Side-chain changes in an antibody Fv directed at late endosomal/lysosomal adaptor and MAPK and MTOR activator 4

The site posed a problem of mixed chemistry: greasy side chains on a helix and a neighbouring strand lay among charged ones, and burying the former risked stripping water from the latter. The target was late endosomal/lysosomal adaptor and MAPK and MTOR activator 4 from Anaeramoeba flamelloides, possibly a single domain of it. All structures and binding outcomes were computed, and none came from experiment.

Target sequence: MTDWLNESVVKHQSGYLILDKESGKIERASGELEKNKEEIASILYKMTQEVNGFISSLSEDFKRIEVNVGKKTFLIATNSEKIIVIQKK

Starting Fv: VH: EVQLVESGGGLVQPGGSLRLSCAASGFTISDYRIHWVRQAPGKGLEWVASIDQDYGTISYADSVKGRFTISADTSKNTAYLQMNSLRAEDTAVYYCARELGLTIIGKRGTYTINRFYWGQGTLVTVSS VL: DIQMTQSPSSLSASVGDRVTITCRASQSIGNSLAWYQQKPGKAPKLLIYSASSLASGVPSRFSGSRSGTDFTLTISSLQPEDFATYYCQQYYSYPWTFGQGTKVEIK

Predicted starting complex, target first:
């Protein structure tokens, strides 16, 4: 699930969010993602739920979602309890 | 909530011009690829034009190339379709649509999802 | 350009019937196919994306499948609200192309 969270990814981020997987509530926000964190968290939570439906239909398990919104890139991963969102530099 | 509202349609004579607007709310229009798709009365759907403002990519269907211009104004959160040299066959309901692509890295491969959200349409009638 | 050949052009069925609509691509498009429902006077509504994935809020009686370049939309038990015209669309490459549509009428 978090195998892709290597040292390089962690060092080259400009912000992050940690959300509760069940509720979507923000547990932690840092960096550029502190701005508009509630709006961003809501959008990414809903997006993650849709992706889980898609991936389940393929009998697949996802490692991460990469999303480009404008010039910003977000990486999203989950474990059993959390959704982890990283904004790349 | 995400909304796309088209406007600017109406009755115009052949050879005339119209500008359609696609006003976005609930998202920033420049962050997404925007499309115009039309549907002539009683007919199927036809793609017209696309813009990705961040990458500078603009594409047109051959049927409109040279006559129509797609653009966007980020300050007004609105996309436009400028239609010149209109013909009777341009008569249609014009929809704008938002596209977002997602890349999913799975254990067995990489997958792409494209999500589309459509407006309600605006009618253009080209008739003498 | 990629041509999408949709069939049938229309059909009539009773509530509860299983309805199948097909769409064939003139060349490989992978899974880059969507299905739309359109009711009179309304914009198209996305039903299926990536050939087989159900869009949010769409009833589970709708499903999609692929065999090579042949794609199928199935309604397992037709309901009165399913009266509509259905379109397939490839989004593999520009120009985007749509099937001609299938009008489903409820007897």
């Amino acid at each position: 699930m978090t195998d892709w969270l290597n040292e390089s990814v962690v060092k080259h981020q400009s912000g992050y969010l940690i959300l509760d997987k069940e509720s979507g509530k923000i547990e932690r926000a840092s960096g550029e993602l502190e701005k508009n964190k509630e709006e961003i968290a809501s959008i990414l939570y809903k997006m993650t739920q849709e992706v889980n439906g898609f991936i389940s239909s393929l009998s697949e398990d996802f490692k991460r979602i990469e999303v480009n919104v404008g010039k910003k890139t977000f990486l999203i991963a989950t474990n059993s309890e959390k959704i982890i969102v990283i904004q790349k530099k | 909530e995400v909304q796309l509202v088209e406007s600017g349609g109406g009755l115009v004579q052949p050879g005339g011009s119209l500008r359609l607007s696609c006003a976005a709310s609930g998202f920033t229009i420049s962050d997404y690829r925007i499309h115009w798709v039309r549907q002539a009365p009683g007919k199927g759907l036809e793609w017209v034009a696309s813009i990705d403002q961040d990458y500078g990519t603009i594409s047109y269907a051959d049927s409109v190339k040279g006559r129509f211009t797609i653009s966007a104004d980020t300050s007004k959160n609105t996309a436009y379709l400028q239609m010149n040299s209109l013909r009777a066959e341009d008569t249609a309901v014009y929809y704008c649509a938002r596209e977002l692509g997602l890349t999913i890295i799975g254990k067995r491969g990489t997958y792409t999802i494209n999500r589309f959200y459509w407006g309600q349409g605006t009618l253009v009638t080209v008739s003498s | 350009d990629i041509q999408m050949t949709q069939s049938p052009s229309s059909l009539s069925a009773s509530v509860g019937d299983r309805v199948t609509i097909t769409c064939r691509a003139s060349q490989s498009i992978g899974n880059s196919l969507a299905w739309y429902q359109q009711k009179p006077g309304k914009a198209p509504k996305l039903l299926i994306y990536s050939a087989s994935s159900l869009a949010s809020g769409v009833p589970s009686r709708f499903s999609g499948s692929r065999s090579g370049t042949d794609f199928t939309l199935t309604i397992s038990s037709l309901q009165p609200e399913d009266f509509a015209t259905y379109y397939c669309q490839q989004y593999y490459s520009y120009p985007w192309t749509f099937g001609q549509g299938t009008k489903v009428e409820i007897k």

Binder residues are marked HC (heavy chain) or LC (light chain), and unmarked residues belong to the target. Numbering runs sequentially along each chain and follows no antibody scheme. Each mutant was made from and compared with the current lead, initially the starting Fv.

The first mutant combined HC G106Q, Y111N and R115K, all in CDR-H3. HC Gly106 had grazed the Glu60–Lys63 stretch, HC Tyr111 had packed on Phe54 and Leu58 and hydrogen-bonded to Glu60, and HC Arg115 had formed a salt bridge with Glu50. With these changes, predicted binding went down. No reliable pose emerged, so the cause could not be assigned.

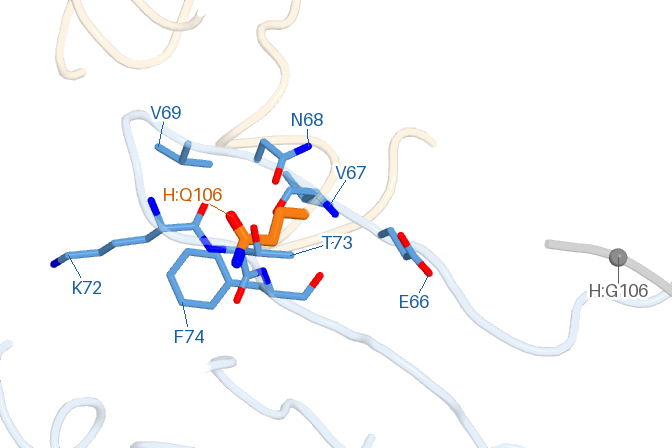
HC G106Q, overlaid on the earlier pose near Glu66–Val69, with the old side chain gray, the new one orange and target residues blue. These views use one predicted model apiece and draw its polar contacts as dashes; the discussion ignores those that don't recur across predictions.

HC D31S, I105Y and R108V came next. HC Asp31 in CDR-H1 had rested on Val69 and Gly70, HC Ile105 had paired its backbone with Lys63 and Arg64, and HC Arg108 had made a salt bridge with Glu60. In the model, this mutant appeared worse at binding. Its placement was uncertain, although valine could not have kept that salt bridge.

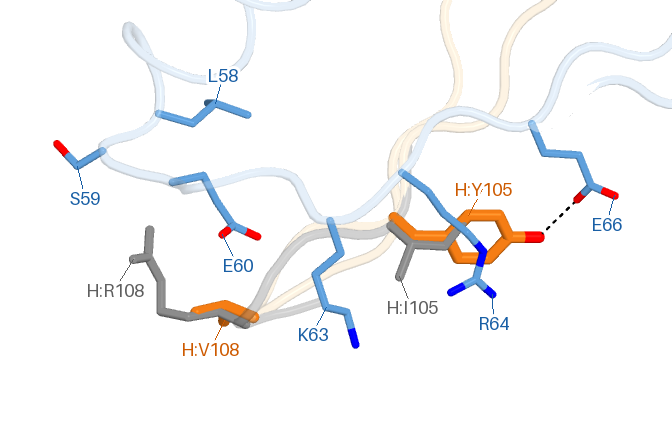
HC I105Y and R108V with Leu58, Glu60, Lys63, Arg64 and Glu66.

LC Y49F removed a framework hydroxyl that had hydrogen-bonded to Glu50. The change appeared to improve predicted binding and was carried forward. The ring now packed on Glu50, while HC Arg115 stopped packing there but kept its salt bridge. The hydrogen bond may not have repaid the cost of desolvating the hydroxyl.

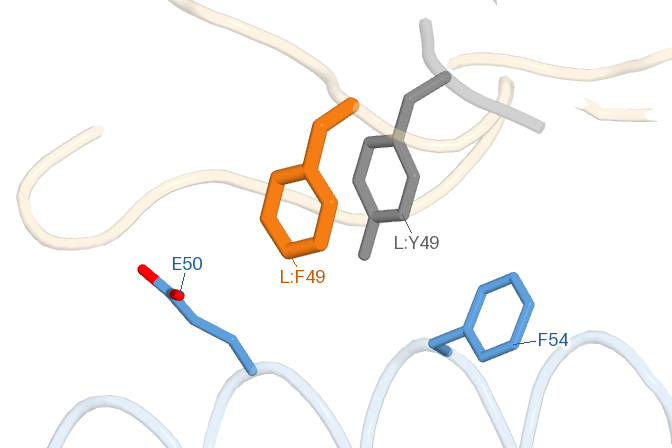
LC Y49F with Glu50 and Phe54.

HC L102D and R115K were combined with LC F49Q. HC Leu102 had lain against Met47, Ile65 and Val67, and the other two residues against Glu50. In predicted binding, this was a large step backward. No dependable pose was found; a carboxylate among nonpolar side chains was a plausible but unisolated cause.

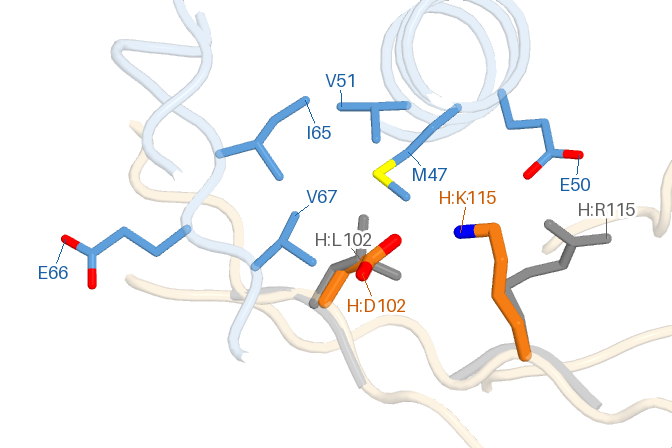
HC L102D and R115K with Met47, Glu50, Val51, Ile65 and Val67.

HC D54S, G106S and R115I altered a CDR-H2 contact with Gly70, the glycine near Asp61 and the salt bridge to Glu50. Together they yielded a tighter predicted binder, which became the current lead. HC Ser54 still met Gly70, HC Ser106 packed on Asp61, and HC Ile115 on Glu50. HC Leu100 also gained Met47, while HC Ile104 lost Ile55. Credit could not be divided, but the salt bridge seemed dispensable.

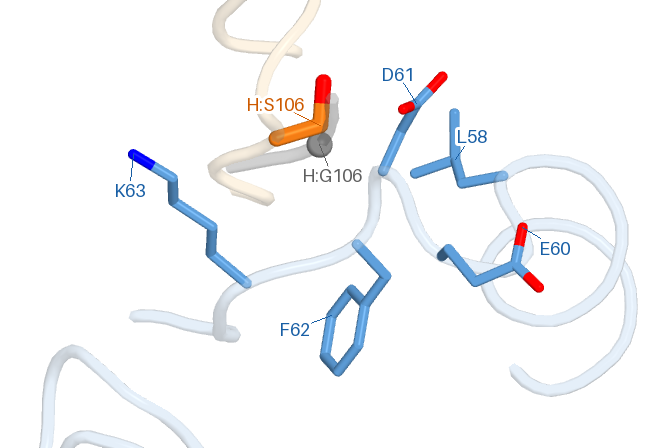
HC G106S with Leu58 and Glu60–Lys63.

HC I115Q replaced the isoleucine lying on Glu50. Relative to the current lead, computed binding deteriorated. Glutamine scarcely reached Glu50, suggesting that nonpolar packing served this position better than a flexible amide.

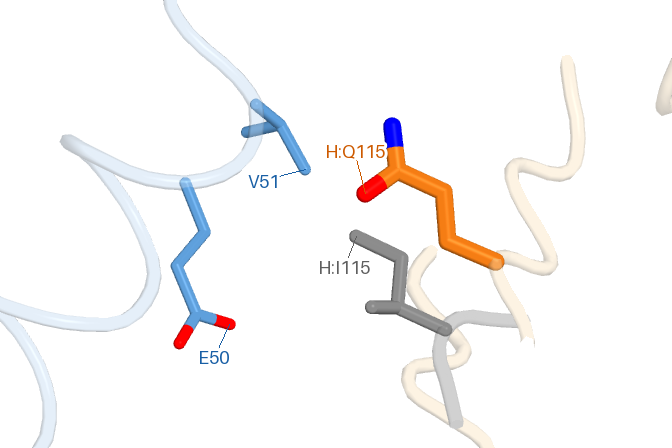
HC I115Q with Glu50 and Val51.

HC I105F, S106R and Y111L changed residues that had packed, respectively, on Lys63, Arg64 and Glu66, on Asp61, and on Phe54 and Leu58. When they were applied, predicted binding fell sharply. Backbone pairing survived and HC Arg106 met Asp61, but HC Leu111 lost Phe54, and HC Ile104 lost both Val51 and Phe54. Poorer coverage of the helix probably contributed.

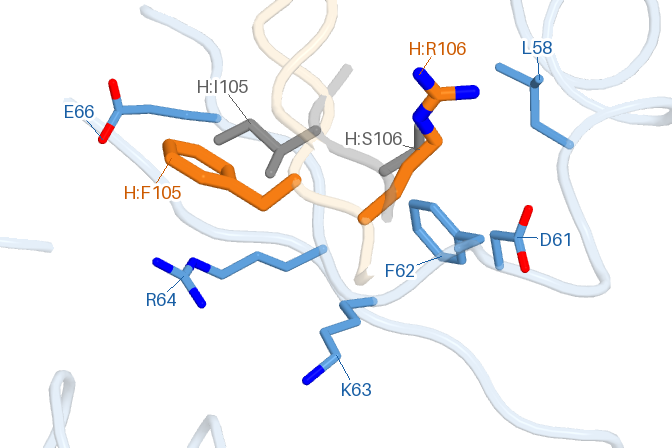
HC I105F and S106R with Asp61, Lys63, Arg64 and Glu66.

HC G101S added a side chain where glycine had only brushed Val67. In the model, it left the binder no better or worse at binding, and it was not kept. Serine was equally peripheral, although HC Ile115 lost its packing on Glu50.

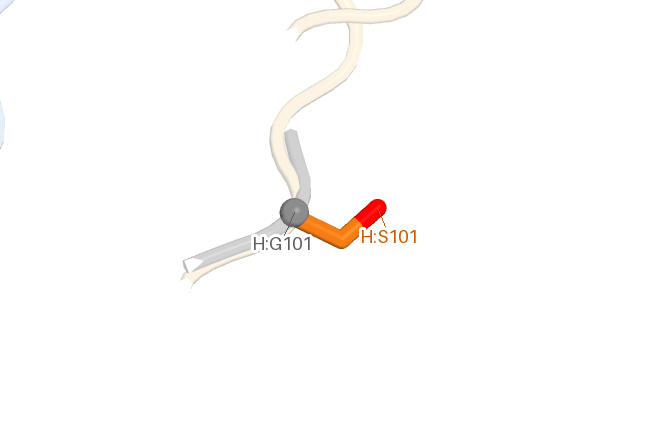
HC G101S, with no target residue near enough to draw.

HC I105P altered the residue whose backbone paired with Lys63 and Arg64. It appeared to impair predicted binding severely, and no credible pose remained. Proline lacks an amide hydrogen and restricts the backbone, so it probably broke the strand pairing.

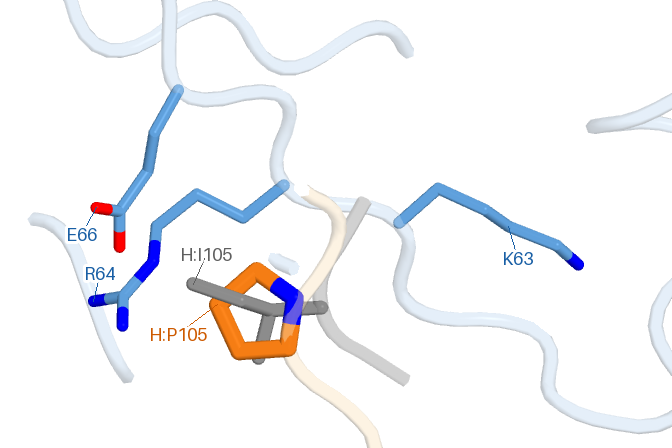
HC I105P with Lys63, Arg64 and Glu66.

HC S106Y replaced the serine against Asp61. In terms of computed binding, it was a major setback. The complex could not be modelled with confidence. Crowding was a reasonable inference, since glutamine and arginine here had also appeared only in poorer mutants.

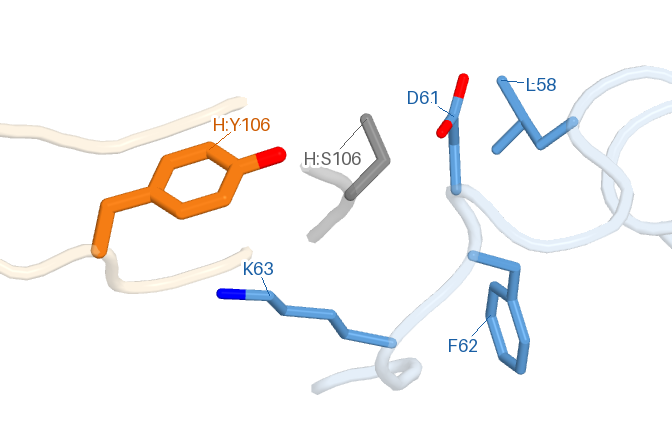
HC S106Y, overlaid on the earlier pose with Leu58, Asp61, Phe62 and Lys63.

HC L102F enlarged a residue then touching Val51, Ile65 and Val67. It yielded a tighter binder in the prediction and became the current lead. Phenylalanine held those contacts and reached Met47, apparently filling the hydrophobic groove between helix and strand more fully. Elsewhere, HC Arg108 gained Ser57 and Leu58, and HC Tyr117 gained Lys46.

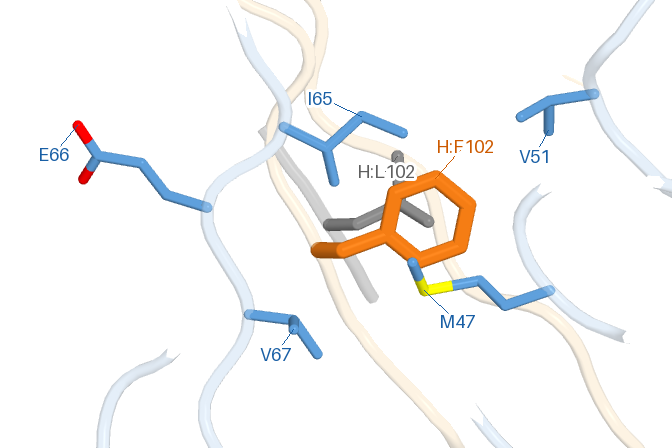
HC L102F with Met47, Val51, Ile65 and Val67.

HC I113L swapped isomers at a residue that had barely reached Val51. Against the current lead, predicted binding declined. Leucine packed on Phe54, but HC Leu100 lost Val67, HC Arg108 stopped packing on Leu58, and HC Tyr117 lost Lys46. The local gain may have shifted the rest of the loop.

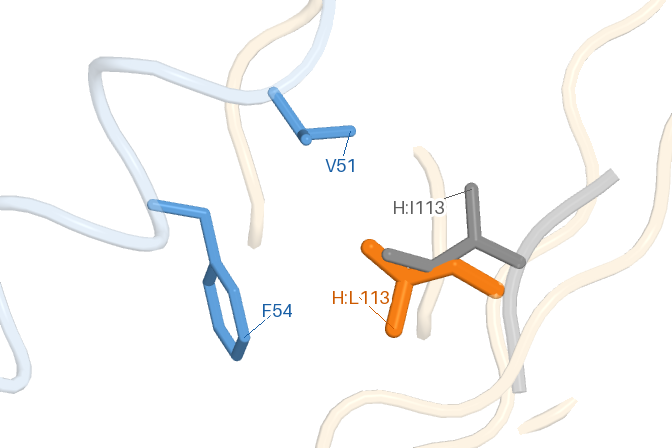
HC I113L with Val51 and Phe54.

HC G26Y placed a ring in CDR-H1, where glycine had lain at the fringe of Glu39. With it, predicted binding stayed flat, and the current lead stood. Tyrosine made no closer contact, so its bulk presumably went unused.

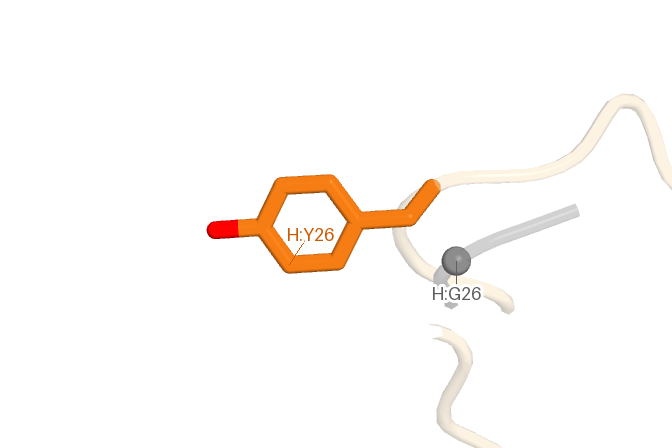
HC G26Y, with no target residue close enough to show.

HC R108K, T112P and I115F were applied together. HC Arg108 had formed a salt bridge with Asp61 and hydrogen bonds to the Ser57 and Leu58 backbone, HC Thr112 had no steady contact, and HC Ile115 had packed on Glu50. In the model, the mutant appeared better at binding, and it became the current lead. HC Lys108 kept the salt bridge without those hydrogen bonds, HC Phe115 added Val51, and HC Pro112 stayed off the target. HC Val2 and HC Phe27 gained Ile43 and Glu39, respectively. Wider packing or a stiffer loop could have been responsible.

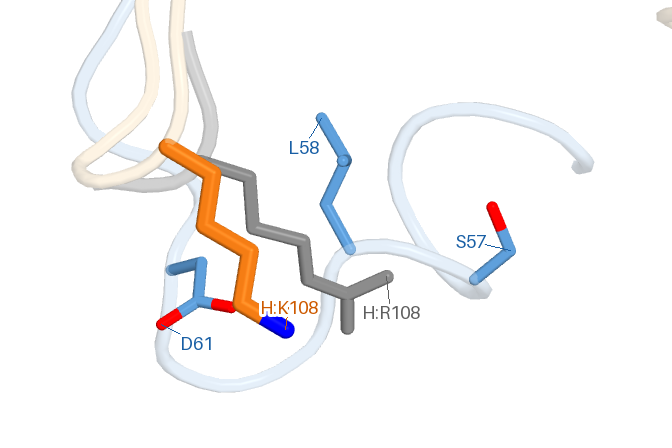
HC R108K with Ser57, Leu58 and Asp61.

HC D31S, L100D and K107G followed. HC Asp31 had touched Val69 and Gly70 near the like-charged Glu39, HC Leu100 had covered Met47 and Val67, and HC Lys107 had engaged Glu60 and Asp61. The combination appeared to weaken predicted binding greatly. HC Ser31 relieved one charge conflict, but HC Asp100 created another with Glu50 and lost the nonpolar contacts. HC Gly107 kept only its backbone bond to Asp61. These losses probably outweighed any relief.

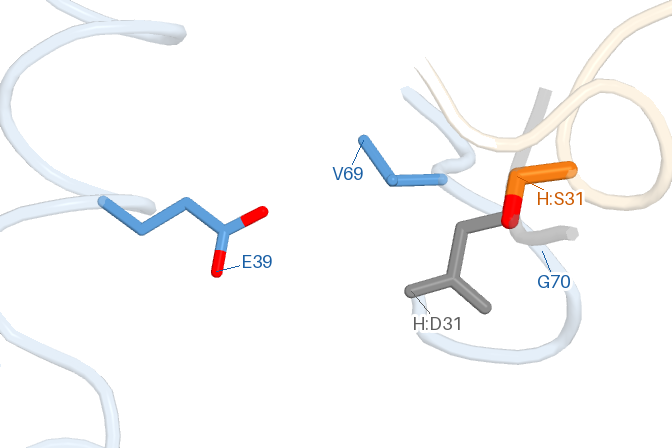
HC D31S with Glu39, Val69 and Gly70.

HC Y32K, L100T and Y117D changed residues that had packed, respectively, on Ile43 and Val69, on Met47 and Val67, and on Lys46 and Glu50, the last with a hydrogen bond. For predicted binding, this was a long step back. HC Lys32 and HC Thr100 only skimmed the target, and HC Asp117 lay near Glu50. Lost packing and repulsion both plausibly contributed.

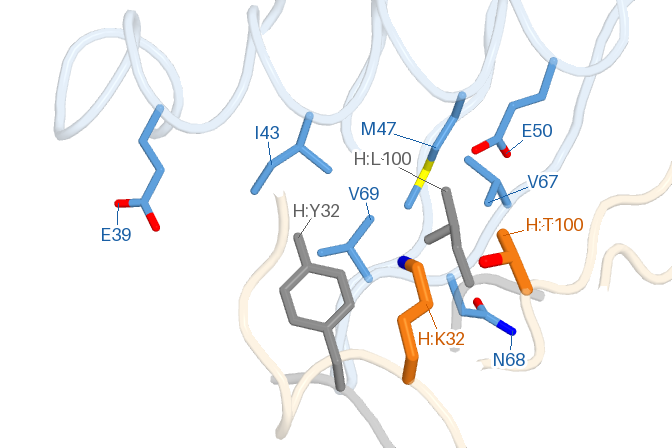
HC Y32K and L100T with Ile43, Met47, Val67 and Val69.

HC Y32Q altered only the tyrosine spanning Ile43 and Val69. It yielded a far looser predicted binder. Glutamine barely met Val69, and HC Val2 and HC Phe27 lost Ile43 and Glu39, respectively. The ring therefore seemed to anchor this end of the interface.

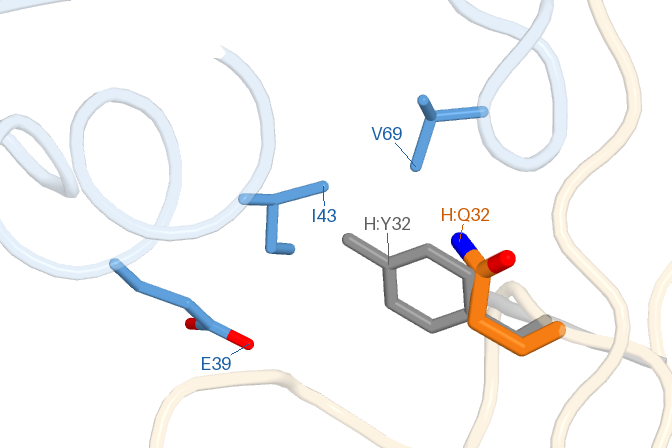
HC Y32Q with Glu39, Ile43 and Val69.

HC F102W, T103K and Y111H changed the phenylalanine in the groove, a threonine backbone-paired with Glu66, and the tyrosine on Phe54. Relative to the current lead, computed binding deteriorated markedly. All retained their partners, and HC Lys103 added packing on Glu66, so local contacts did not explain the result. HC Val2 and HC Phe27 did lose their hold on the helix, perhaps because tryptophan displaced the binder, but no mutant isolated this.

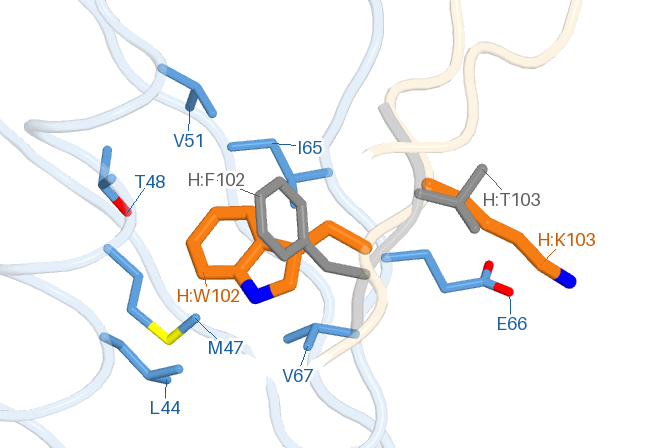
HC F102W and T103K with Met47, Val51 and Ile65–Val67.

The best design overall carried HC D54S, L102F, G106S, R108K, T112P and R115F with LC Y49F. It was predicted to bind far better than the starting Fv, with a confidently modelled interface.

Final Fv: VH: EVQLVESGGGLVQPGGSLRLSCAASGFTISDYRIHWVRQAPGKGLEWVASIDQSYGTISYADSVKGRFTISADTSKNTAYLQMNSLRAEDTAVYYCARELGFTIISKKGTYPINFFYWGQGTLVTVSS VL: DIQMTQSPSSLSASVGDRVTITCRASQSIGNSLAWYQQKPGKAPKLLIFSASSLASGVPSRFSGSRSGTDFTLTISSLQPEDFATYYCQQYYSYPWTFGQGTKVEIK

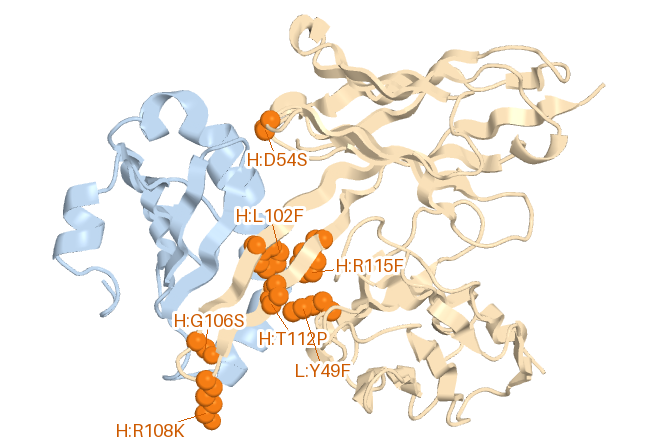
The final complex, with the target pale blue, the binder pale orange and side chains differing from the start as orange spheres.

The predictions favored a CDR-H3 that paired its backbone with the target through HC Thr103, HC Ile105 and HC Lys107 while filling the adjacent hydrophobic groove. Phenylalanine suited HC 102, flanked by HC Leu100 on Met47 and Val67 and HC Ile104 on Val51, Phe54 and Phe62. HC Tyr32 was favored over Ile43 and Val69, and nonpolar side chains at HC 115 and LC 49 near Glu50, Val51 and Phe54. With less direct support, the models preferred tyrosine at HC 111 and HC 117 and a positive charge at HC 108 facing Asp61. They disfavored proline at HC 105, bulk at HC 106, leucine at HC 113, glutamine at HC 32 or HC 115 and, in combined mutants, carboxylates in the groove or beside Glu50. Added side chains at HC 26 and HC 101 brought no predicted benefit.